Engineer: The target is SRP19 from Gordonia, with this sequence: MIPAYRSSMFTFTRYDPVVLEDLNKKAKKAGLHVADAKKRDLYSIRKVKNGKLVAKNVDADEALRVIKQYK

The starting binder is an antibody Fv: VH: QVQLVQSGAEVKKPGASVKVSCKASGYIFRWFYIHWVRQAPGQGLEWMGRIRTPTGETKYAPRLQDRVTMTRDTSTSTVYMELSSLRSEDTAVYYCARAQSNSGLDYWGQGTTVTVSS VL: DVVMTQSPLSLPVTLGQPASISCKSSQSLLDSRGDSLLHWFQQRPGQSPRRLIYKASNRSSGVPDRFSGSGSGTDFTLKISRVEAEDVGVYYCMQNVQEPLTFGQGTRLEIK

Backbone model:
């Protein structure tokens, strides 16, 4: 029997999906999609229709600002 | 601007409890953990625990686990830390601090002095 | 628990001269993405701590470029290239690779 690995033992230092979910709720209204960057707590933002990069390696506060200002 | 504003200083007797508040503003409350860190006079920093704001899930330092309770009120963007069965060695400044997951404690409250004396 | 050891604990420095503070952890602070989860804080007299450096080498917003952090894994250094009077205070390293979060003992920087 191999026990399932659980990454939740150290929840403070782990990925928290609520930020990404909230960012994407707002981004969808602006035609944008947000994904995790390679570095933790950073994000990338792309246009949904063509995948063009709008922002790279921005933190959550900056990502929100970019989405709100996007036309 | 991100702000964490704590409740005022407290003077308590041994055996009592203290409840310190930390009101957050200027950011999205449910995106960040709130940690509590205390500092006895002339001493270093001691982590007490943290709360995950969207769920209320907590983790406490083992030394304090039996005496500390952290809660939050999402409608007021406020976290509370309660320490029971106070002793003189609990005399300290108590800080709340915001954490995004791996970037440390990026914003700190002004501190709340708790004095425990007979 | 991860033990964080700072040296020196007391650091008198002449104004304008460099300062260097060491922090060593009892185990690796690398996360799965290769970041060292080691952070530096400054506490000026009578004030709350403030974050100076996060993830070993990243300066927080508003922190002067005379502050720099380096190191990886278990051995870390905070450097101040030219100490100014406003730099007086206590400096702490902290890890958050695992709970409980732990701090170094602090390094008191003073002007001599």
């Amino acid at each position: 029997m191999i026990p399932a690995y659980r990454s939740s033992m150290f929840t403070f230092t782990r990925y928290d999906p609520v930020v990404l979910e909230d960012l994407n709720k707002k981004a969808k209204k602006a035609g944008l999609h947000v994904a995790d960057a390679k570095k933790r707590d950073l994000y990338s933002i792309r246009k949904v229709k063509n995948g063009k990069l709008v922002a790279k390696n921005v933190d959550a506060d900056e990502a929100l600002r970019v989405i709100k200002q996007y036309k | 601007q991100v702000q964490l504003v704590q409740s005022g200083a407290e003077v308590k007797k041994p055996g009592a409890s203290v409840k310190v508040s930390c009101k957050a503003s200027g950011y999205i409350f449910r995106w960040f953990y709130i940690h509590w860190v205390r500092q006895a006079p002339g001493q270093g920093l001691e982590w007490m625990g943290r709360i995950r704001t969207p769920t209320g899930e907590t983790k406490y330092a083992p030394r304090l686990q039996d005496r500390v309770t952290m809660t939050r009120d999402t409608s007021t963007s406020t976290v509370y830390m309660e320490l029971s069965s106070l002793r003189s060695e609990d005399t300290a400044v108590y800080y709340c601090a915001r954490a995004q997951s791996n970037s440390g404690l990026d914003y700190w409250g002004q501190g709340t002095t708790v004095t425990v004396s007979s | 628990d991860v033990v964080m050891t700072q040296s020196p604990l007391s650091l008198p420095v002449t104004l304008g001269q460099p300062a260097s503070i060491s922090c060593k952890s009892s185990q690796s602070l690398l996360d799965s993405r290769g970041d060292s989860l080691l952070h530096w804080f400054q506490q000026r007299p009578g004030q709350s701590p403030r974050r100076l450096i996060y993830k070993a080498s990243n300066r927080s917003s508003g922190v002067p470029d005379r502050f720099s952090g380096s190191g990886s894994g278990t051995d870390f250094t905070l450097k101040i290239s030219r100490v100014e009077a406003e730099d007086v205070g206590v400096y702490y390293c902290m890890q958050n690779v695992q709970e409980p979060l732990t701090f170094g003992q602090g390094t008191r920087l003073e002007i001599k």

Where do they meet?

Analyst: Heavy W31 lies against a helical patch of target V19, D22, L23, A60 and L64. Heavy R30, R52 and R98 form salt bridges with target D22, D16 and D61, respectively. Heavy CDR3 and light CDR1 meet the target loop from A37 to D41, and both chains touch target F12.

Numbering is sequential along each chain, with no antibody scheme. All structures and binding changes here are computed predictions, not measurements. Each design is compared with the parent, the best one so far.

Engineer: Is heavy S101A bad news for binding?

Analyst: Neither good nor bad, by prediction. The serine's hydrogen bond to target D41 gives way to alanine packing against target R14 and Y15. The trade seems about even, and the parent stays.

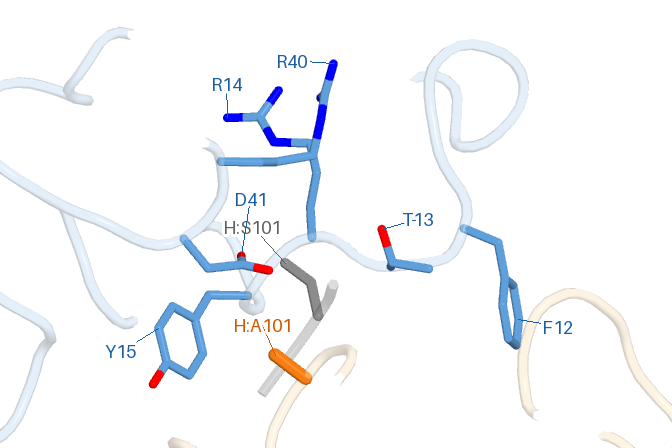
Heavy S101A, with the old side chain gray, the new one orange and target residues, including R14, Y15 and D41, blue. These views use one predicted model apiece and draw its polar contacts as dashes; the description keeps to bonds found in a majority of the models.

Engineer: What happens to binding with heavy W31I plus light R33Q?

Analyst: It likely goes down. The parent's tryptophan covers the helical patch, while its arginine hydrogen-bonds to the backbone of target A37, K38 and K39. Smaller side chains may fall short at either site, but the variant has no reliable pose and neither mutation can be singled out.

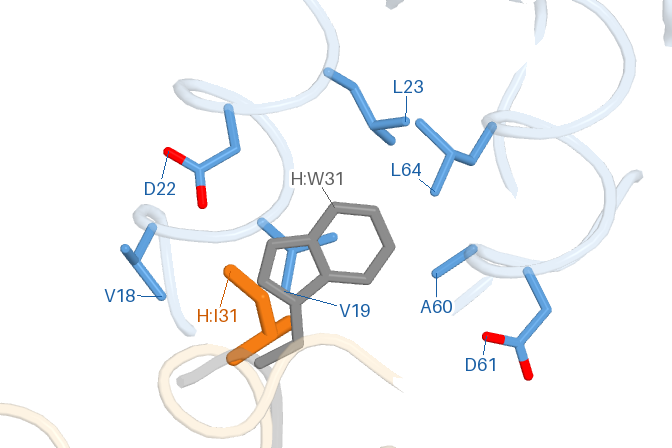
Heavy W31I, laid onto the parent's pose, near target V19, D22, L23 and L64.

Engineer: Does the design with heavy R52N and light R33D hold the target more tightly?

Analyst: Seemingly not; its predicted grip stays similar, so the parent remains. Heavy 52 loses its salt bridge to target D16, and heavy N102 stops touching target R40. Meanwhile, light D33 gains a salt bridge to that same arginine. The loss and gain may cancel.

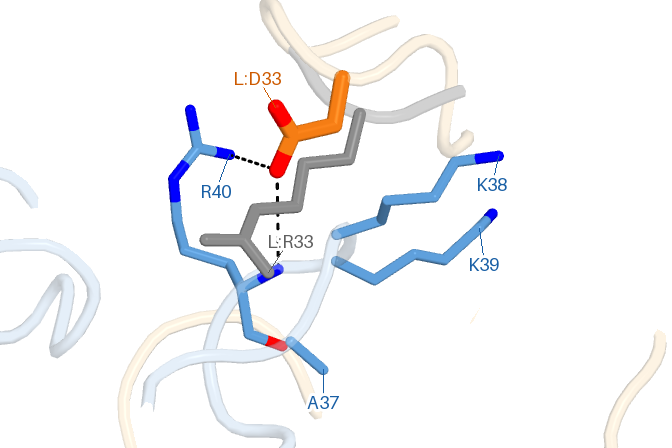
Light R33D beside target A37, K38, K39 and R40.

Engineer: True or false: heavy S103K makes it a weaker binder.

Analyst: False; predicted binding barely shifts, and the mutation is not kept. Lysine gives up the serine's hydrogen bond to target D41 and finds no lasting partner, while heavy W31 loses target L64. New contacts may compensate: heavy F32 and S101 reach target Y15, and heavy N102 makes a backbone hydrogen bond with target T13.

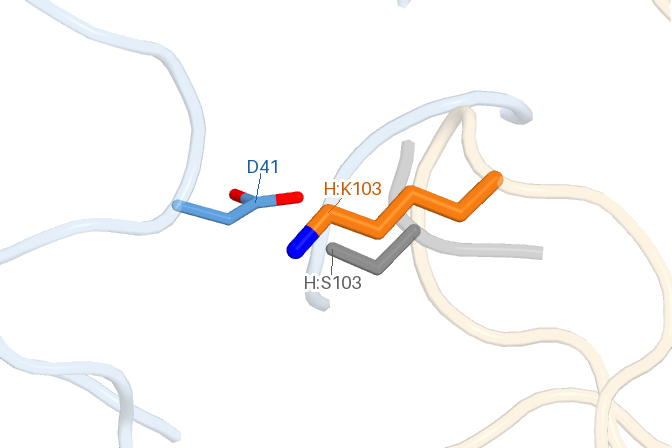
Heavy S103K beside target D41.

Engineer: Is binding gained or reduced with light R33D alone?

Analyst: Gained, in the prediction, and this becomes the parent. Arginine puts a positive charge close to target R40, whereas aspartate forms a salt bridge with it and hydrogen-bonds to its backbone. Replacing repulsion with attraction plausibly explains the gain, and suggests that heavy R52N is a cost in the earlier pair. The pose also shifts: heavy H35 meets target M9, while heavy Y33 and light L101 leave target F12.

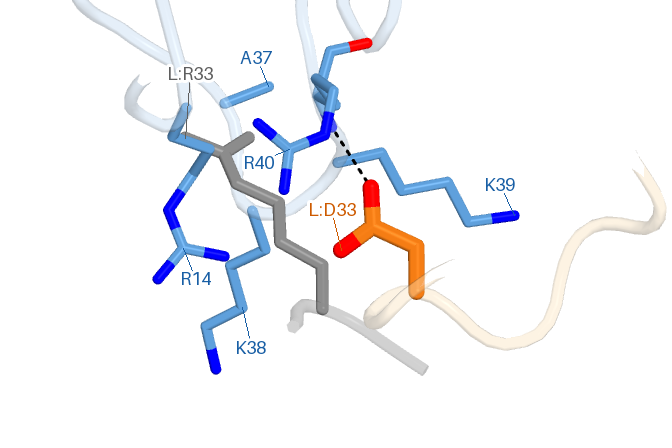
Light R33D with target R14, K38, K39 and R40.

Engineer: How do heavy N102Y and light S32D together look for binding?

Analyst: Poor; predicted binding deteriorates. In the parent, heavy N102 rests against target R40 and light S32 hydrogen-bonds to it. The variant cannot be placed with confidence, so its contacts do not reveal which mutation hurts.

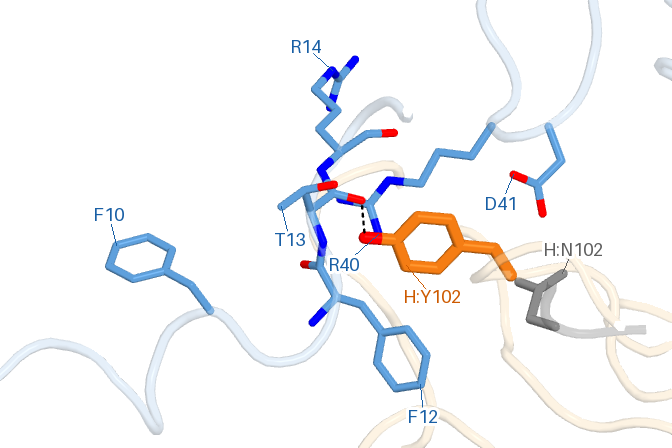
Heavy N102Y near target F12, R14, R40 and D41.

Engineer: Is heavy N102Y by itself bad news?

Analyst: Yes, predicted binding falls sharply. No trustworthy pose emerges, though the larger ring may not fit beside target R40 as this parent holds it. The drop evidently does not require light S32D.

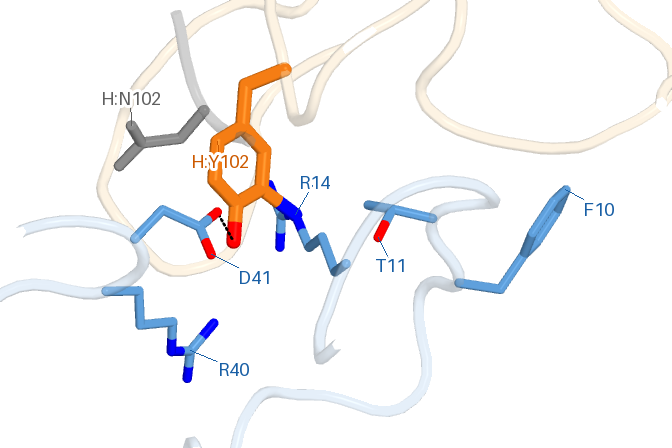
Heavy N102Y among target F10, T11, R14, R40 and D41.

Engineer: What happens with heavy Y33D and heavy T55N?

Analyst: Binding likely goes down. Heavy Y33, in CDR1, lies against target M9 and hydrogen-bonds to its backbone; aspartate does neither. The pose moves, and heavy H35 also loses that methionine. Heavy 55, in CDR2, has no stable contact before or after. Losing the tyrosine is the more visible explanation, but the two mutations are not separated.

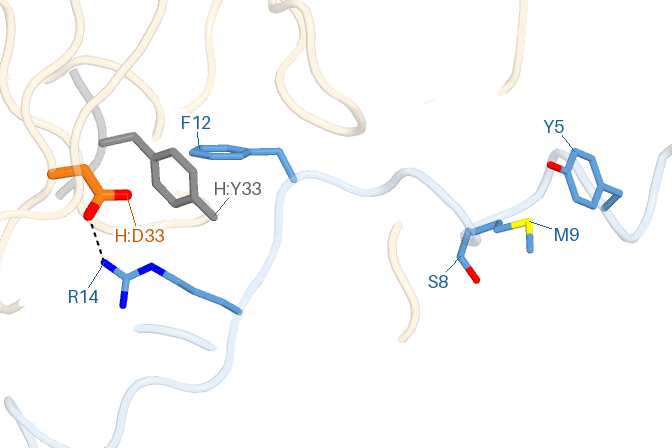
Heavy Y33D near target Y5, M9 and F12.

Engineer: Does the heavy E57Y variant hold on more tightly?

Analyst: Seemingly not; its modelled grip loosens. This CDR2 glutamate only grazes target S7, and the tyrosine variant has no dependable pose. The mutation removes a charge and adds bulk, but the contacts leave the decline unexplained.

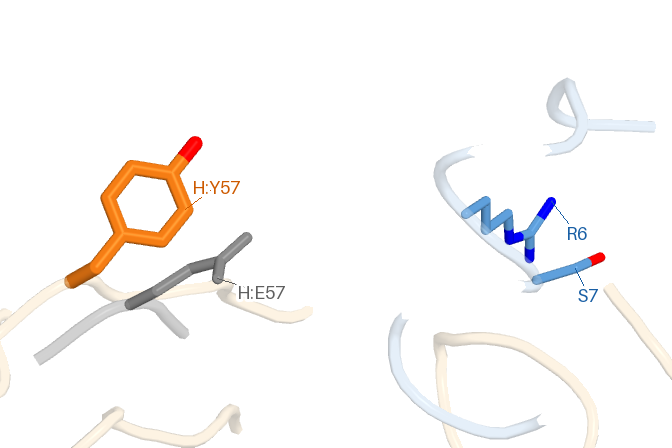
Heavy E57Y beside target R6 and S7.

Engineer: True or false: heavy T55R weakens binding.

Analyst: True, it is predicted to become much weaker. Threonine has no persistent target contact to lose, and the variant's placement is uncertain. A long, positive side chain may be unwelcome in this part of CDR2, but no contact shows why.

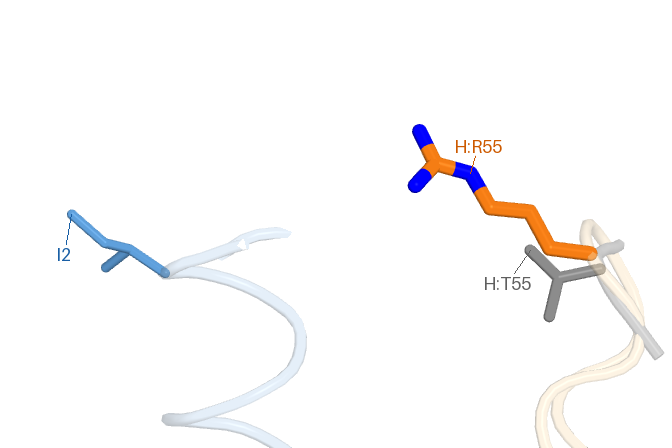
Heavy T55R with target I2.

Engineer: Is binding gained or reduced with heavy N102E?

Analyst: Greatly reduced, by prediction. Asparagine touches target R40, so glutamate might seem a natural salt-bridge partner, yet no convincing pose results. With tyrosine also failing on this parent, the position may have little tolerance for a larger side chain in this arrangement.

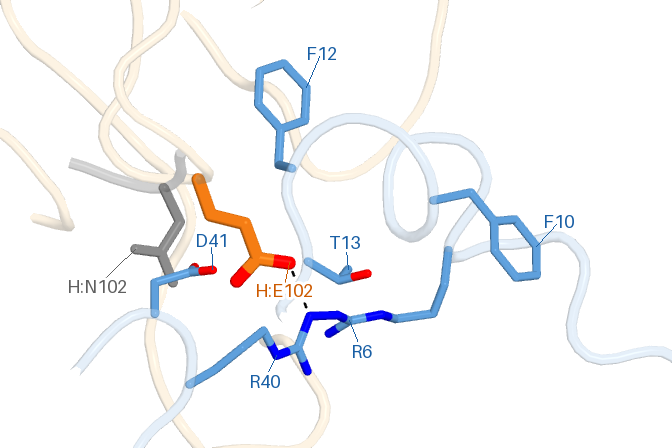
Heavy N102E near target F12, T13, R40 and D41.

Engineer: How does heavy A99S look?

Analyst: Unremarkable, with expected binding about unchanged, so the parent stands. This CDR3 alanine just brushes target M9, and serine makes no steady contact. The pose shifts and heavy H35 loses target M9 as well, suggesting that these particular contacts contribute little.

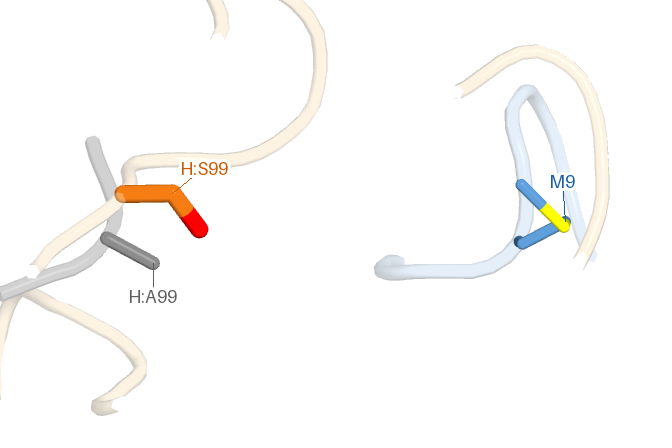
Heavy A99S beside target M9.

Engineer: Are heavy R30H and light D33W bad news together?

Analyst: Yes, very bad news for predicted binding. They remove the charges behind two salt bridges, heavy R30 to target D22 and light D33 to target R40. Heavy R30 also supplies packing against target V18. Losing those partners could explain the drop, but there is no reliable pose and the blame cannot be divided.

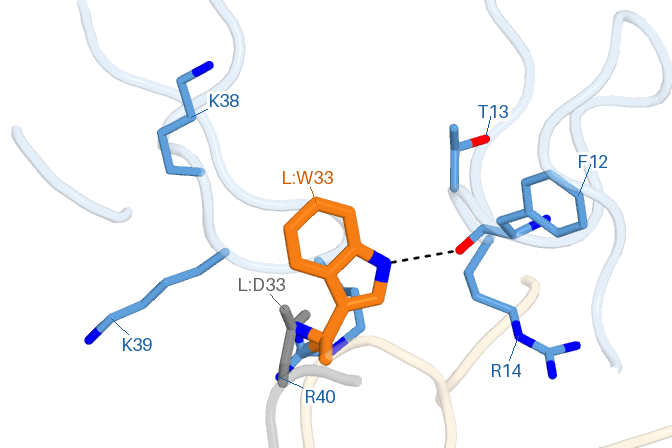
Light D33W near target R14, K38, K39 and R40.

Engineer: What happens with light S32D plus light D33R?

Analyst: Binding likely goes up, and this becomes the parent. Light 32 exchanges its hydrogen bond to target R40 for a salt bridge. The restored light R33 lies along target R40, despite their like charges, and hydrogen-bonds to the backbone of target K38. As the pose shifts, heavy Q100 gains contacts with target D41 and Y43, the heavy N102 backbone bonds to target D41, and heavy H35 leaves target M9.

This design differs from the start only by light S32D. An acid at light 32 seems to satisfy target R40 while leaving light 33 free to reach the loop's backbone.

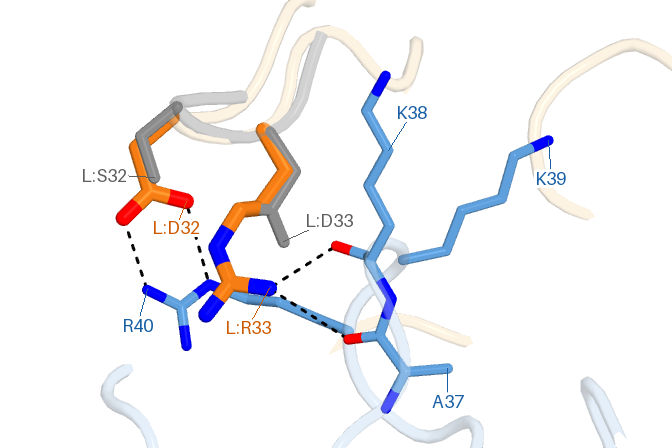
Light S32D and D33R near target K38, K39 and R40, with the old binder laid onto the new pose.

Engineer: Does the heavy W31Y variant hold the target more tightly?

Analyst: Seemingly not; its predicted grip loosens a great deal. Tyrosine still touches target V19, L23, A60 and L64 and hydrogen-bonds to target D22, but it no longer packs against that aspartate, and the binder adopts a different pose. Such similar contacts hardly explain so large a fall. Perhaps the broader tryptophan ring sets the binder's orientation.

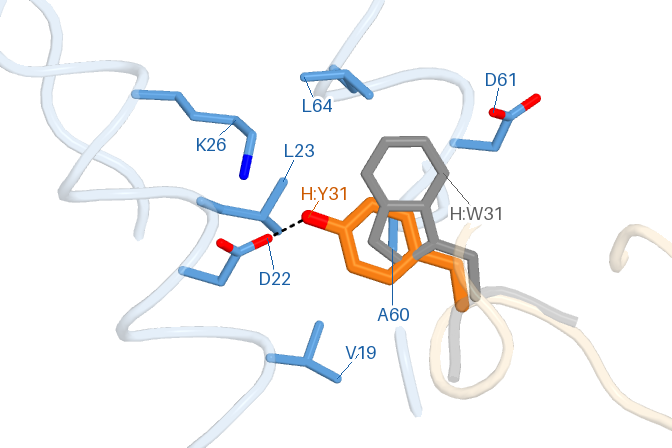
Heavy W31Y near target V19, D22, L23 and L64, with the old binder laid onto the new pose.

Engineer: True or false: heavy N102Y makes this parent a weaker binder.

Analyst: False, it is predicted to become far stronger, and the mutation is carried forward. Tyrosine keeps the backbone hydrogen bond to target D41 and extends the packing from target R40 to R14 and D41. Heavy S101 loses its side-chain bond to target D41, but both it and light N96 gain hydrogen bonds with target R14.

An aromatic ring offers a flat surface for arginine side chains to rest against. Since the same mutation fares so badly on the previous parent, light D32 and R33 probably establish a pose that makes room for it.

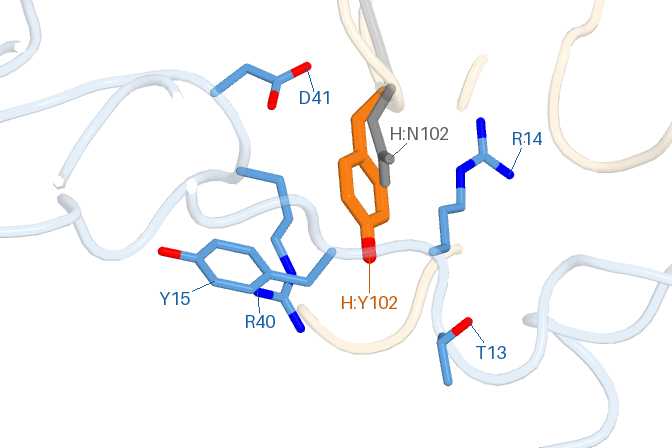
Heavy N102Y among target R14, Y15, R40 and D41.

Engineer: Is binding gained or reduced with heavy Q100H and heavy Y102R?

Analyst: Much reduced, according to the prediction. Histidine bonds to target Y15 in place of glutamine's contacts with target D41 and Y43. Arginine only skims target T13 and R40, losing the ring's packing and bringing positive charge to an already positive area. The pose shifts, and despite a few new contacts elsewhere, heavy R98 loses its salt bridge to target D61 and heavy I28 leaves target L64. Either mutation could be responsible.

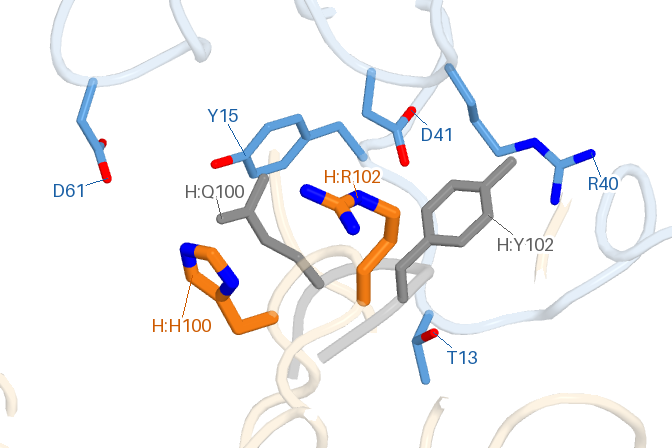
Heavy Q100H and Y102R near target Y15, R40, D41 and D61, with the old binder laid onto the new pose.

Engineer: Which design comes out best overall?

Analyst: The one that adds light S32D and heavy N102Y to the start. Its predicted binding is far better than the starting design's, and its interface is modelled with confidence.

Its sequence is: VH: QVQLVQSGAEVKKPGASVKVSCKASGYIFRWFYIHWVRQAPGQGLEWMGRIRTPTGETKYAPRLQDRVTMTRDTSTSTVYMELSSLRSEDTAVYYCARAQSYSGLDYWGQGTTVTVSS VL: DVVMTQSPLSLPVTLGQPASISCKSSQSLLDDRGDSLLHWFQQRPGQSPRRLIYKASNRSSGVPDRFSGSGSGTDFTLKISRVEAEDVGVYYCMQNVQEPLTFGQGTRLEIK

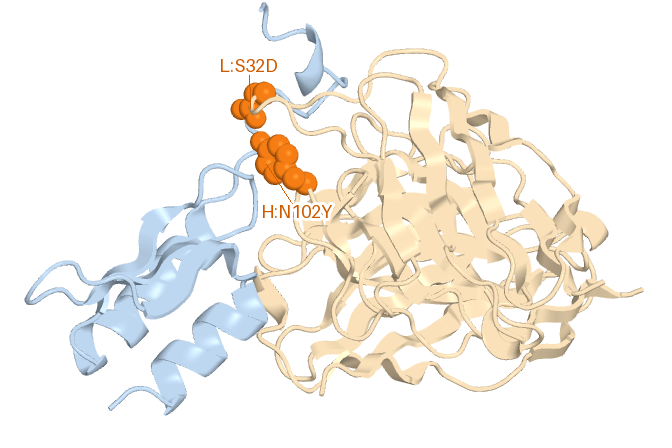
The whole final complex, with the target pale blue, the binder pale orange and the side chains of light D32 and heavy Y102 as orange spheres.

Engineer: So what does this target want from a binder?

Analyst: On the helical patch, the predictions favor tryptophan at heavy 31, where even tyrosine is a poor substitute. Around it, arginines at heavy 30, 52 and 98 pair with target D22, D16 and D61, although their individual contributions are less certain.

At the target's basic loop, they favor aspartate at light 32 for target R40, arginine at light 33 for the backbone, and the existing light D35 opposite target K39. With that arrangement in place, they favor tyrosine at heavy 102 against target R14, R40 and D41, supported by heavy Q100 bonding to target Y43. Heavy 99, 101 and 103 each tolerate the one substitution tried.

They argue against arginine at heavy 55, tyrosine at heavy 57 and, on the parent tried, glutamate at heavy 102. They also disfavor combining heavy Y102 with light D33, so the heavy and light residues around target R40 are best chosen together.